# Editing a minibinder against a Pseudomonas OmpR/PhoB-type domain

The target is an OmpR/PhoB-type domain-containing protein from Pseudomonas, and the sequence here may represent just one domain of it.

Target sequence: MNSAIDHSPSESFMFDRWRLQSDGTLMHAGRVVHVPPKELCVLRLLLGSAGLVVSKDQLLGAVWPGTDAAEESLTRCIYVLRKLLKEDRDFITTVYGQGYRFDCAVVGPAVRTELSNSI

The site spans a helical face and the neighbouring strands and loop, mixing charged side chains with threonines and tyrosines. The binder is a helical miniprotein of 66 residues.

Starting binder: MEEEVRKFLEEFLKKNPDISKAELIEAMYFYMDENGYSEELDKNMDKMEKMAREVWEEFKKKLALQ

Backbone model:
């Protein structure tokens, strides 16, 4: 049974001095930073589960649905995201053998989706 | 630079023998960024990734023989 909140597909997130708007626009210090489509999907998933490890399989399945996407495709997306974050690239932490974690406090409406699975 | 990166990758694999090829490539990205090789990586991405895969395959072959 899903909560009524889980139906919001596009959300805004704020972390440190960054803002990811619901339309996919990334803002930092009043400047727009363009995020390509696959990288945007990865970023949204990490922000939505900030502080928790998101597995490689979850990311691959969500971002490349219906394909046998190679793990290297995800690795390249993470590389691009880290370059876009520049000095804040360590907000994305690699958990070797498992996946990735977003290590910055994030403010957004759907940050903790695991709570919706509890009865 | 290339030889320096190769030696780093070999050492990293010894410490983390169960990582995937993709994870070794990611470790290479971090190492090259920390050591001021980011432009060289961006210009030579395919070559450096190929080297990392070769190091990984050589390591796994040696491990299987032990």
């Amino acid at each position: 049974m899903n909560s009524a909140i889980d139906h919001s597909p596009s959300e805004s997130f704020m972390f440190d001095r960054w803002r990811l708007q619901s339309d996919g626009t990334l803002m930092h210090a009043g400047r727009v930073v363009h995020v390509p489509p696959k990288e945007l999907c990865v970023l949204r998933l990490l922000l939505g589960s900030a502080g928790l490890v998101v597995s490689k399989d979850q990311l691959l399945g969500a971002v490349w649905p219906g394909t046998d996407a190679a793990e290297e495709s995800l690795t390249r997306c993470i590389y691009v995201l880290r370059k876009l974050l520049k000095e804040d690239r360590d907000f994305i932490t690699t958990v070797y053998g498992q996946g990735y974690r977003f290590d910055c406090a994030v403010v957004g409406p759907a940050v903790r989706t695991e709570l919706s699975n509890s009865i | 630079m290339e030889e320096e990166v190769r030696k780093f990758l070999e050492e990293f694999l010894k410490k983390n023998p169960d990582i995937s090829k993709a994870e070794l490539i990611e470790a290479m990205y971090f190492y090259m960024d920390e050591n001021g090789y980011s432009e060289e990586l961006d210009k030579n991405m395919d070559k450096m990734e190929k080297m990392a895969r070769e190091v990984w395959e050589e390591f796994k072959k040696k491990l299987a023989l032990q």

All structures and binding outcomes here are computed, and none has been tested by experiment.

## 1. p.Glu26Asp

The prediction places p.Glu26Asp above the starting design. In binder helix 2, the shorter acid keeps the salt bridge to target Arg82 and the hydrogen bond to Thr94. It gives up target Thr75 and Tyr100 and hydrogen-bonds to Tyr96 instead. Binder Ala22 gains a backbone hydrogen bond to target Thr75, which binder Ile25 now touches too, suggesting that the helix settles closer. The edit is carried forward.

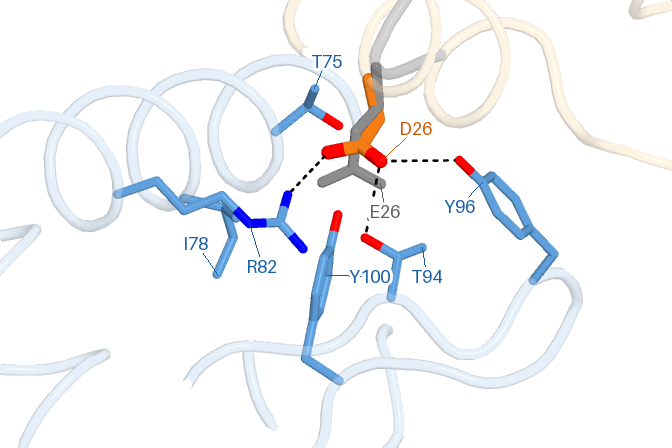
Close-up of p.Glu26Asp with target Thr75, Arg82, Thr94, Tyr96 and Tyr100, showing the old side chain in gray, the new one in orange and target residues in blue. These views use one predicted model apiece and draw its polar contacts as dashes; only those that persist from model to model count as bonds in the text.

## 2. p.Ile19Lys

Carrying p.Ile19Lys, the binder is predicted to be far weaker than the best design so far. This loop isoleucine only grazes target Tyr96, yet with lysine the binder has no reliable placement. So small a contact hardly explains the loss; perhaps isoleucine also supports the binder's own fold.

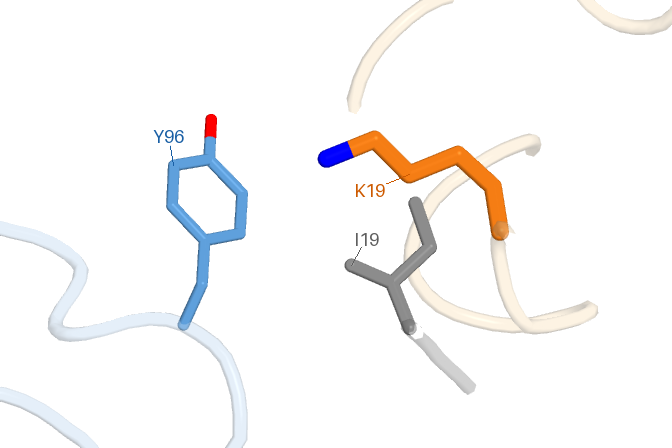
Close-up of p.Ile19Lys with target Tyr96.

## 3. p.Phe30Leu

With p.Phe30Leu in place, predicted binding rises sharply. In the best design so far, this helix 2 phenylalanine merely brushes target Asp90, having lost its starting contact with target Arg82. Leucine rests against Arg82, and probably fits along the arginine's aliphatic stem more easily than a rigid ring does. Leu30 joins Asp26 in the design.

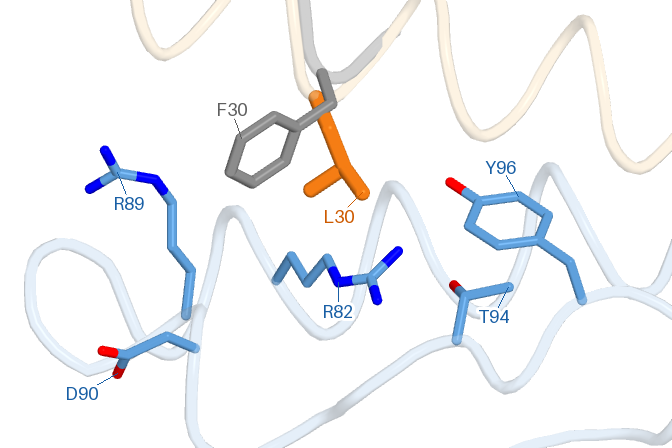
Close-up of p.Phe30Leu with target Arg82, Arg89, Asp90, Thr94 and Tyr96.

## 4. p.Asp26Glu

All told, the p.Asp26Glu mutant is expected to bind more weakly than the best design so far. Glutamate recovers target Thr75 and Tyr100, but binder Ala22 and Ile25 lose their hold on Thr75, and binder Ala27 leaves target Tyr96. The longer side chain seems to buy its own contacts at its neighbours' expense, so aspartate stays.

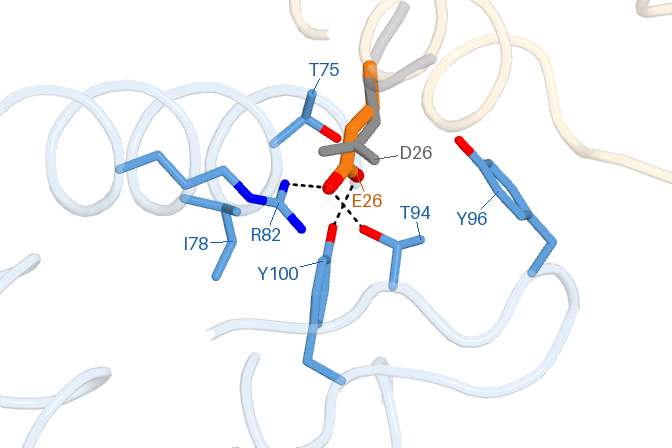
Close-up of p.Asp26Glu with target Thr75, Arg82, Thr94, Tyr96 and Tyr100.

## 5. p.Lys21Arg

Given p.Lys21Arg, the binder engages the target about as before in the model. Early in helix 2, arginine turns a glancing contact with target Glu72 into a salt bridge. An exposed ion pair may barely repay the cost of displacing water, and the edit is not kept.

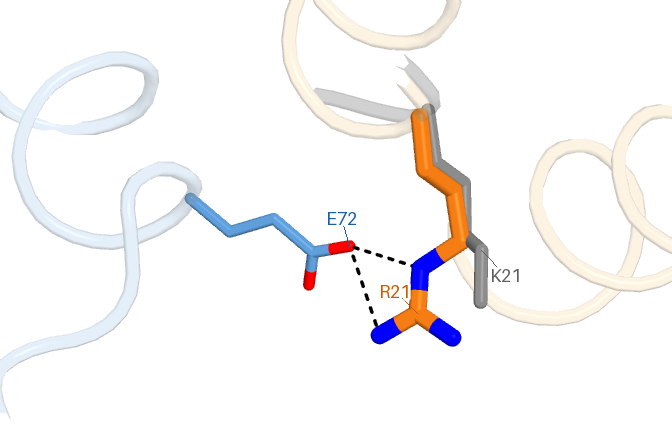
Close-up of p.Lys21Arg with target Glu72.

## 6. p.Lys14Glu

Frankly, the p.Lys14Glu mutant looks like a wash in the prediction. Neither side chain at this helix 1 position makes lasting contact with the target, which probably explains why reversing the charge matters so little. Lysine remains.

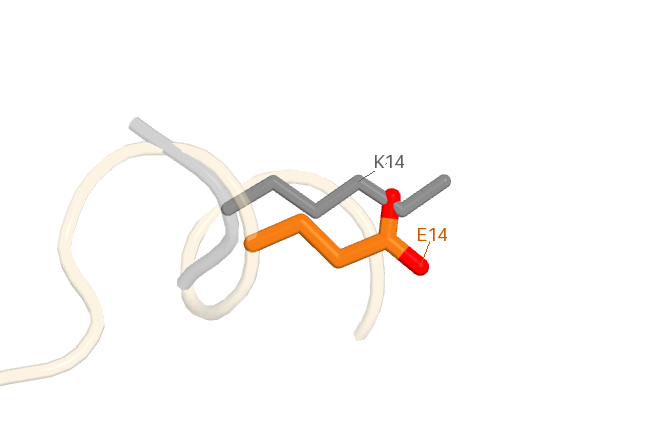
Close-up of p.Lys14Glu, with no target residue near enough to be drawn.

## 7. p.Phe12Ala

The calculation puts p.Phe12Ala below the best design so far. Phenylalanine reaches from helix 1 to lie against target Tyr96, and alanine falls short. Binder Tyr29 also loses a hydrogen bond to target Arg76. The large ring plausibly both covers Tyr96 and steadies the binder's seating.

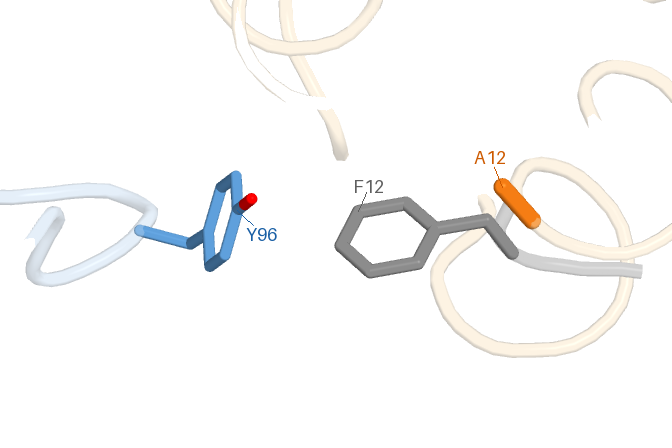
Close-up of p.Phe12Ala with target Tyr96.

## 8. p.Glu34Ala

Carrying p.Glu34Ala, the binder is predicted to be about as strong as the best design so far. This helix 2 glutamate only skims target Arg89, so alanine has little to lose. Binder Met45 slips off target Arg76 and binder Arg53 approaches that like charge, with no evident penalty. The edit is left behind.

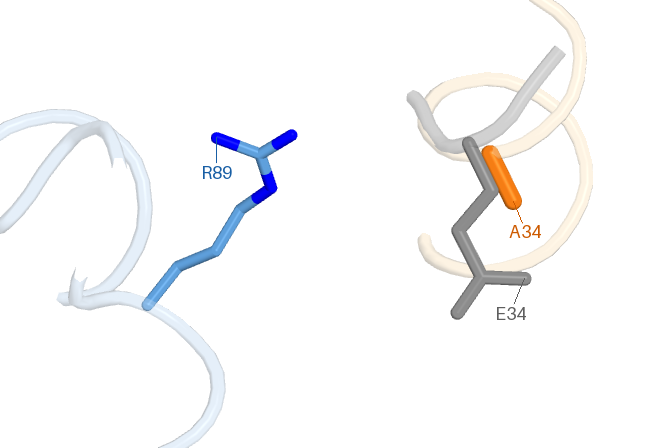
Close-up of p.Glu34Ala with target Arg89.

## 9. p.Lys21Phe + p.Asp26Glu + p.Glu34Asp

With p.Lys21Phe + p.Asp26Glu + p.Glu34Asp in place, modelled binding falls steeply. Along helix 2, Phe21 leans on target Glu72, Glu26 again reaches target Thr75 and Tyr100, and Asp34 forms a salt bridge with target Arg89. Meanwhile binder Ile19, Ala22 and Ile25 lose contacts with target Tyr96, Thr75 and Glu72, respectively. Glu26 is unfavourable alone and probably contributes, but the further loss cannot be pinned on one edit.

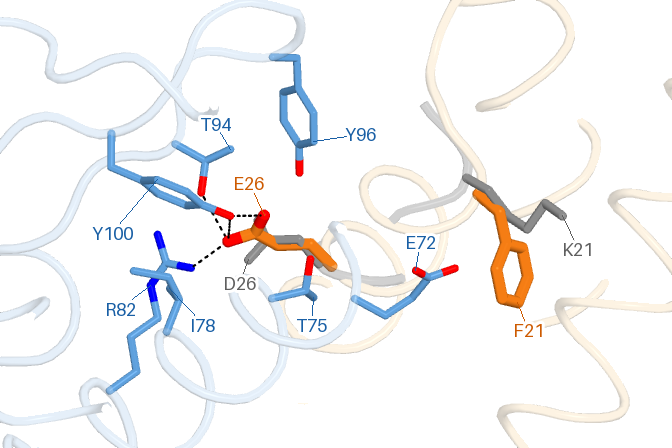
Close-up of p.Asp26Glu and p.Lys21Phe with target Glu72, Thr75, Arg82, Thr94, Tyr96 and Tyr100.

## 10. p.Ile25Ala

Overall, the p.Ile25Ala mutant is computed to bind more weakly than the best design so far. This helix 2 isoleucine fits against target Glu72 and Thr75, and alanine holds neither. Binder Ala22 loses its hydrogen bond to Thr75, while binder Tyr29 and Met45 let go of target Arg76. The branched side chain appears to brace this whole patch.

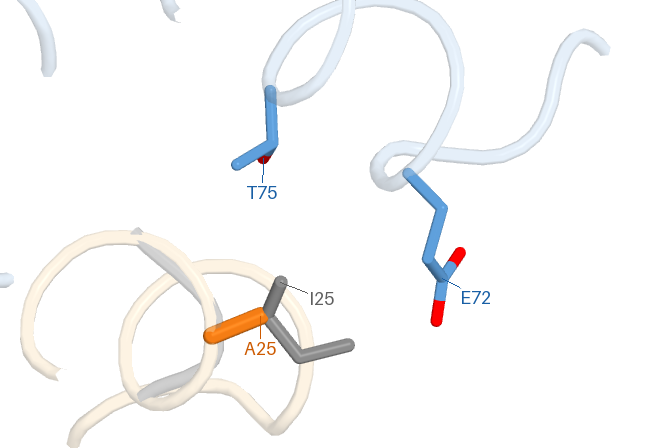
Close-up of p.Ile25Ala with target Glu72 and Thr75.

## 11. p.Tyr29Leu

Given p.Tyr29Leu, the binder is expected to engage the target less readily. From the middle of helix 2, tyrosine lies against target Thr75 and Tyr79 and hydrogen-bonds to Arg76. Leucine, smaller and without a hydroxyl, keeps only Tyr79. A new hydrogen bond from binder Asp26 to target Tyr100 apparently does not compensate.

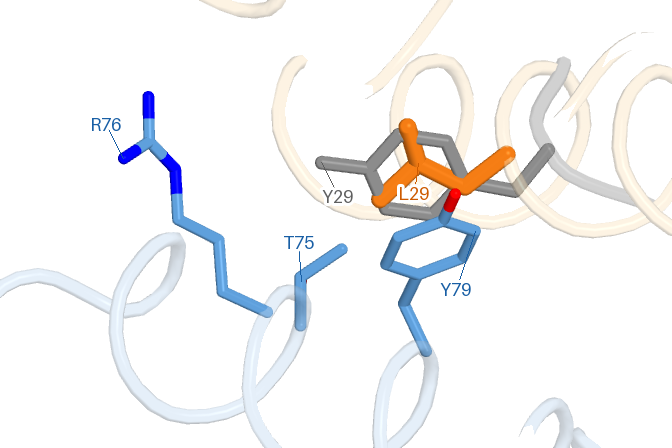
Close-up of p.Tyr29Leu with target Thr75, Arg76 and Tyr79.

## 12. p.Ser20Gln + p.Leu30Arg + p.Leu41Phe

The p.Ser20Gln + p.Leu30Arg + p.Leu41Phe mutant looks like a long step backward in the prediction. Beforehand, loop Ser20 hydrogen-bonds to target Glu71, Leu30 meets target Arg82, and Leu41 in helix 3 meets target Tyr79. Afterwards, no dependable binding arrangement emerges. Placing arginine beside Arg82 could be repulsive, but any of the three larger side chains might be responsible.

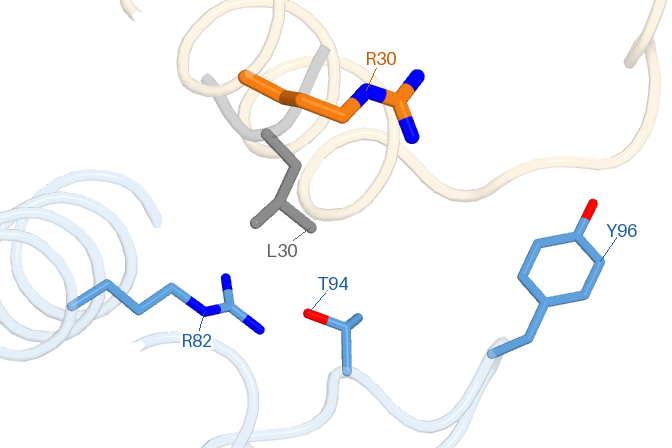
Close-up of p.Leu30Arg with target Arg82, Thr94 and Tyr96.

## 13. p.Glu11Val + p.Asp33Met + p.Glu34Asp

The prediction ranks p.Glu11Val + p.Asp33Met + p.Glu34Asp above the best design so far. Position 11, in helix 1, stays clear of the target either way. Late in helix 2, Asp33 engages only target Arg89, whereas methionine spreads across target Tyr79, Arg82, Lys83 and Arg89, with its backbone hydrogen-bonding to Arg89. Asp34 takes over the salt bridge to that arginine.

Adding nonpolar contact while preserving the ion pair is a plausible explanation, though no edit is tested alone. All three are carried forward.

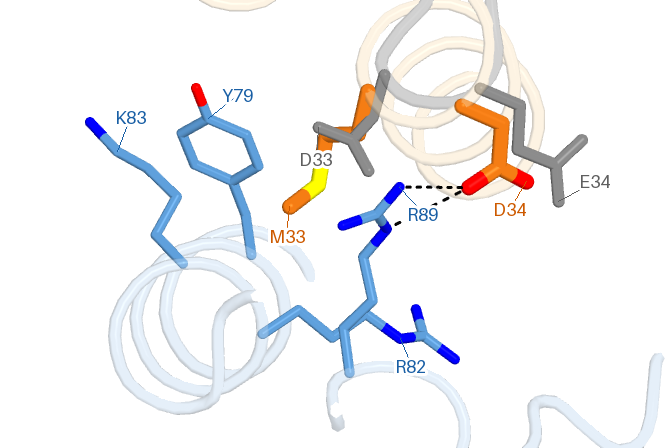
Close-up of p.Asp33Met and p.Glu34Asp with target Tyr79, Arg82, Lys83 and Arg89.

## 14. p.Tyr29Pro

Carrying p.Tyr29Pro, the binder is predicted to be much weaker than the best design so far. Proline loses target Thr75 and scarcely reaches Tyr79. Lacking an amide hydrogen, it probably also distorts helix 2. That would explain why binder Ile19, Ser20 and Ala22 come away from target Tyr96, Glu71 and Glu72, respectively.

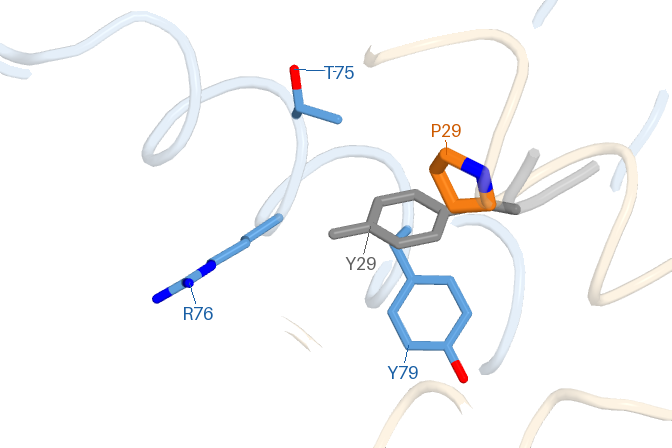
Close-up of p.Tyr29Pro with target Thr75, Arg76 and Tyr79.

## 15. p.Ser20Arg + p.Tyr29Trp + p.Asp42Glu

With p.Ser20Arg + p.Tyr29Trp + p.Asp42Glu in place, computed binding drops a long way. Arg20 converts the hydrogen bond with target Glu71 into a salt bridge but approaches the positive target Lys56. Trp29 adds target Arg76 to Thr75 and Tyr79, and Glu42 in helix 3 retains the bonds to target Tyr79 and Lys83.

Binder Met33 and Asp34 reach target Lys86, although Asp34 also nears the negative target Asp90, and binder Ala22 loses target Glu72 and Thr75. The extra bulk may shift the binder on the site, but the edits' effects cannot be separated.

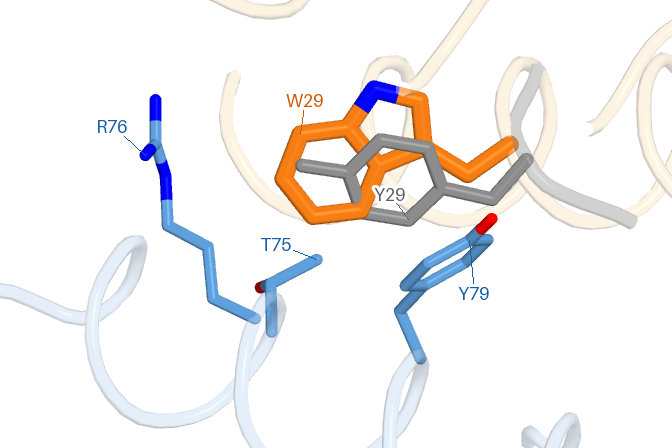
Close-up of p.Tyr29Trp with target Thr75, Arg76 and Tyr79.

## 16. p.Phe12Leu

On balance, the p.Phe12Leu mutant is expected to bind more weakly than the best design so far. Leucine only just reaches target Tyr96, and binder Ala27 loses that ring too, although binder Tyr29 gains contact with target Arg76. Together with the alanine result, this suggests that position 12 needs phenylalanine's size or flat aromatic face.

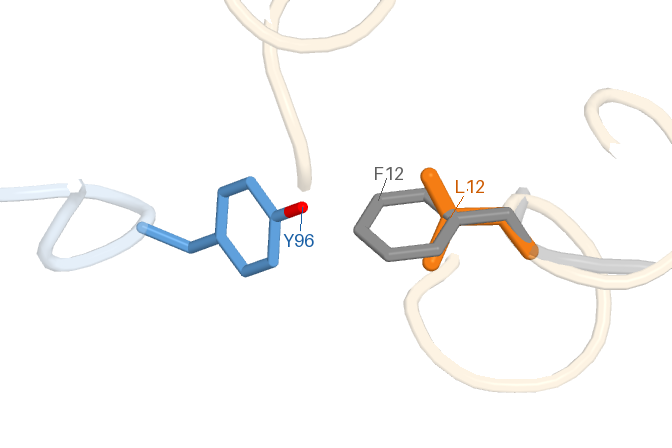
Close-up of p.Phe12Leu with target Tyr96.

## The resulting design

The best design overall is mutant 13, which carries p.Glu11Val + p.Glu26Asp + p.Phe30Leu + p.Asp33Met + p.Glu34Asp. It is predicted to bind far better than the starting design, with a confidently modelled interface.

Final binder: MEEEVRKFLEVFLKKNPDISKAELIDAMYLYMMDNGYSEELDKNMDKMEKMAREVWEEFKKKLALQ

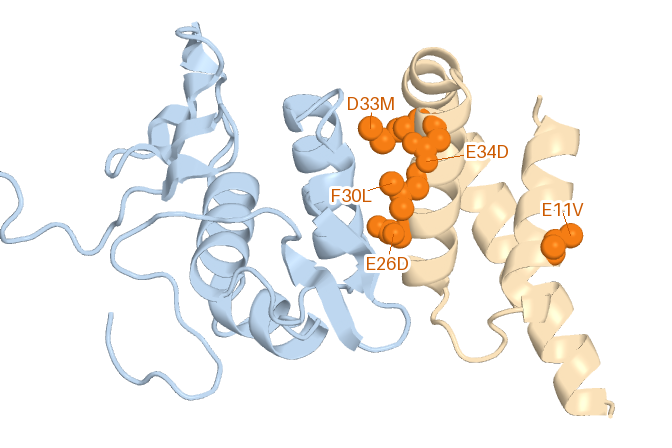
The whole final complex, with the target in pale blue, the binder in pale orange and side chains that differ from the start as orange spheres.

## What this target wants

The predictions favour an unbroken helix 2 fitted closely to the site. That means a short acid at binder position 26 for target Arg82 and Thr94, leucine at 30 against Arg82, isoleucine at 25 by target Glu72, and tyrosine at 29 across target Thr75 and Tyr79. Target Tyr96 is best served by binder Phe12, with Ile19 alongside. Binder Met33 and Asp34 appear to suit the basic patch around target Arg89, though they are favoured only as part of a group.

The modelled interface also pairs binder Glu23, Asp42, Glu49 and Arg53 with target Lys56, Lys83, Arg76 and Glu72, respectively, but none is tested singly. The single edits at binder positions 14, 21 and 34 make little difference.

The predictions argue against lysine at binder position 19, glutamate at 26, leucine or proline at 29, and smaller side chains at 12 or 25. They also counsel caution with several enlargements at once, since a side chain can gain contacts while its neighbours lose theirs.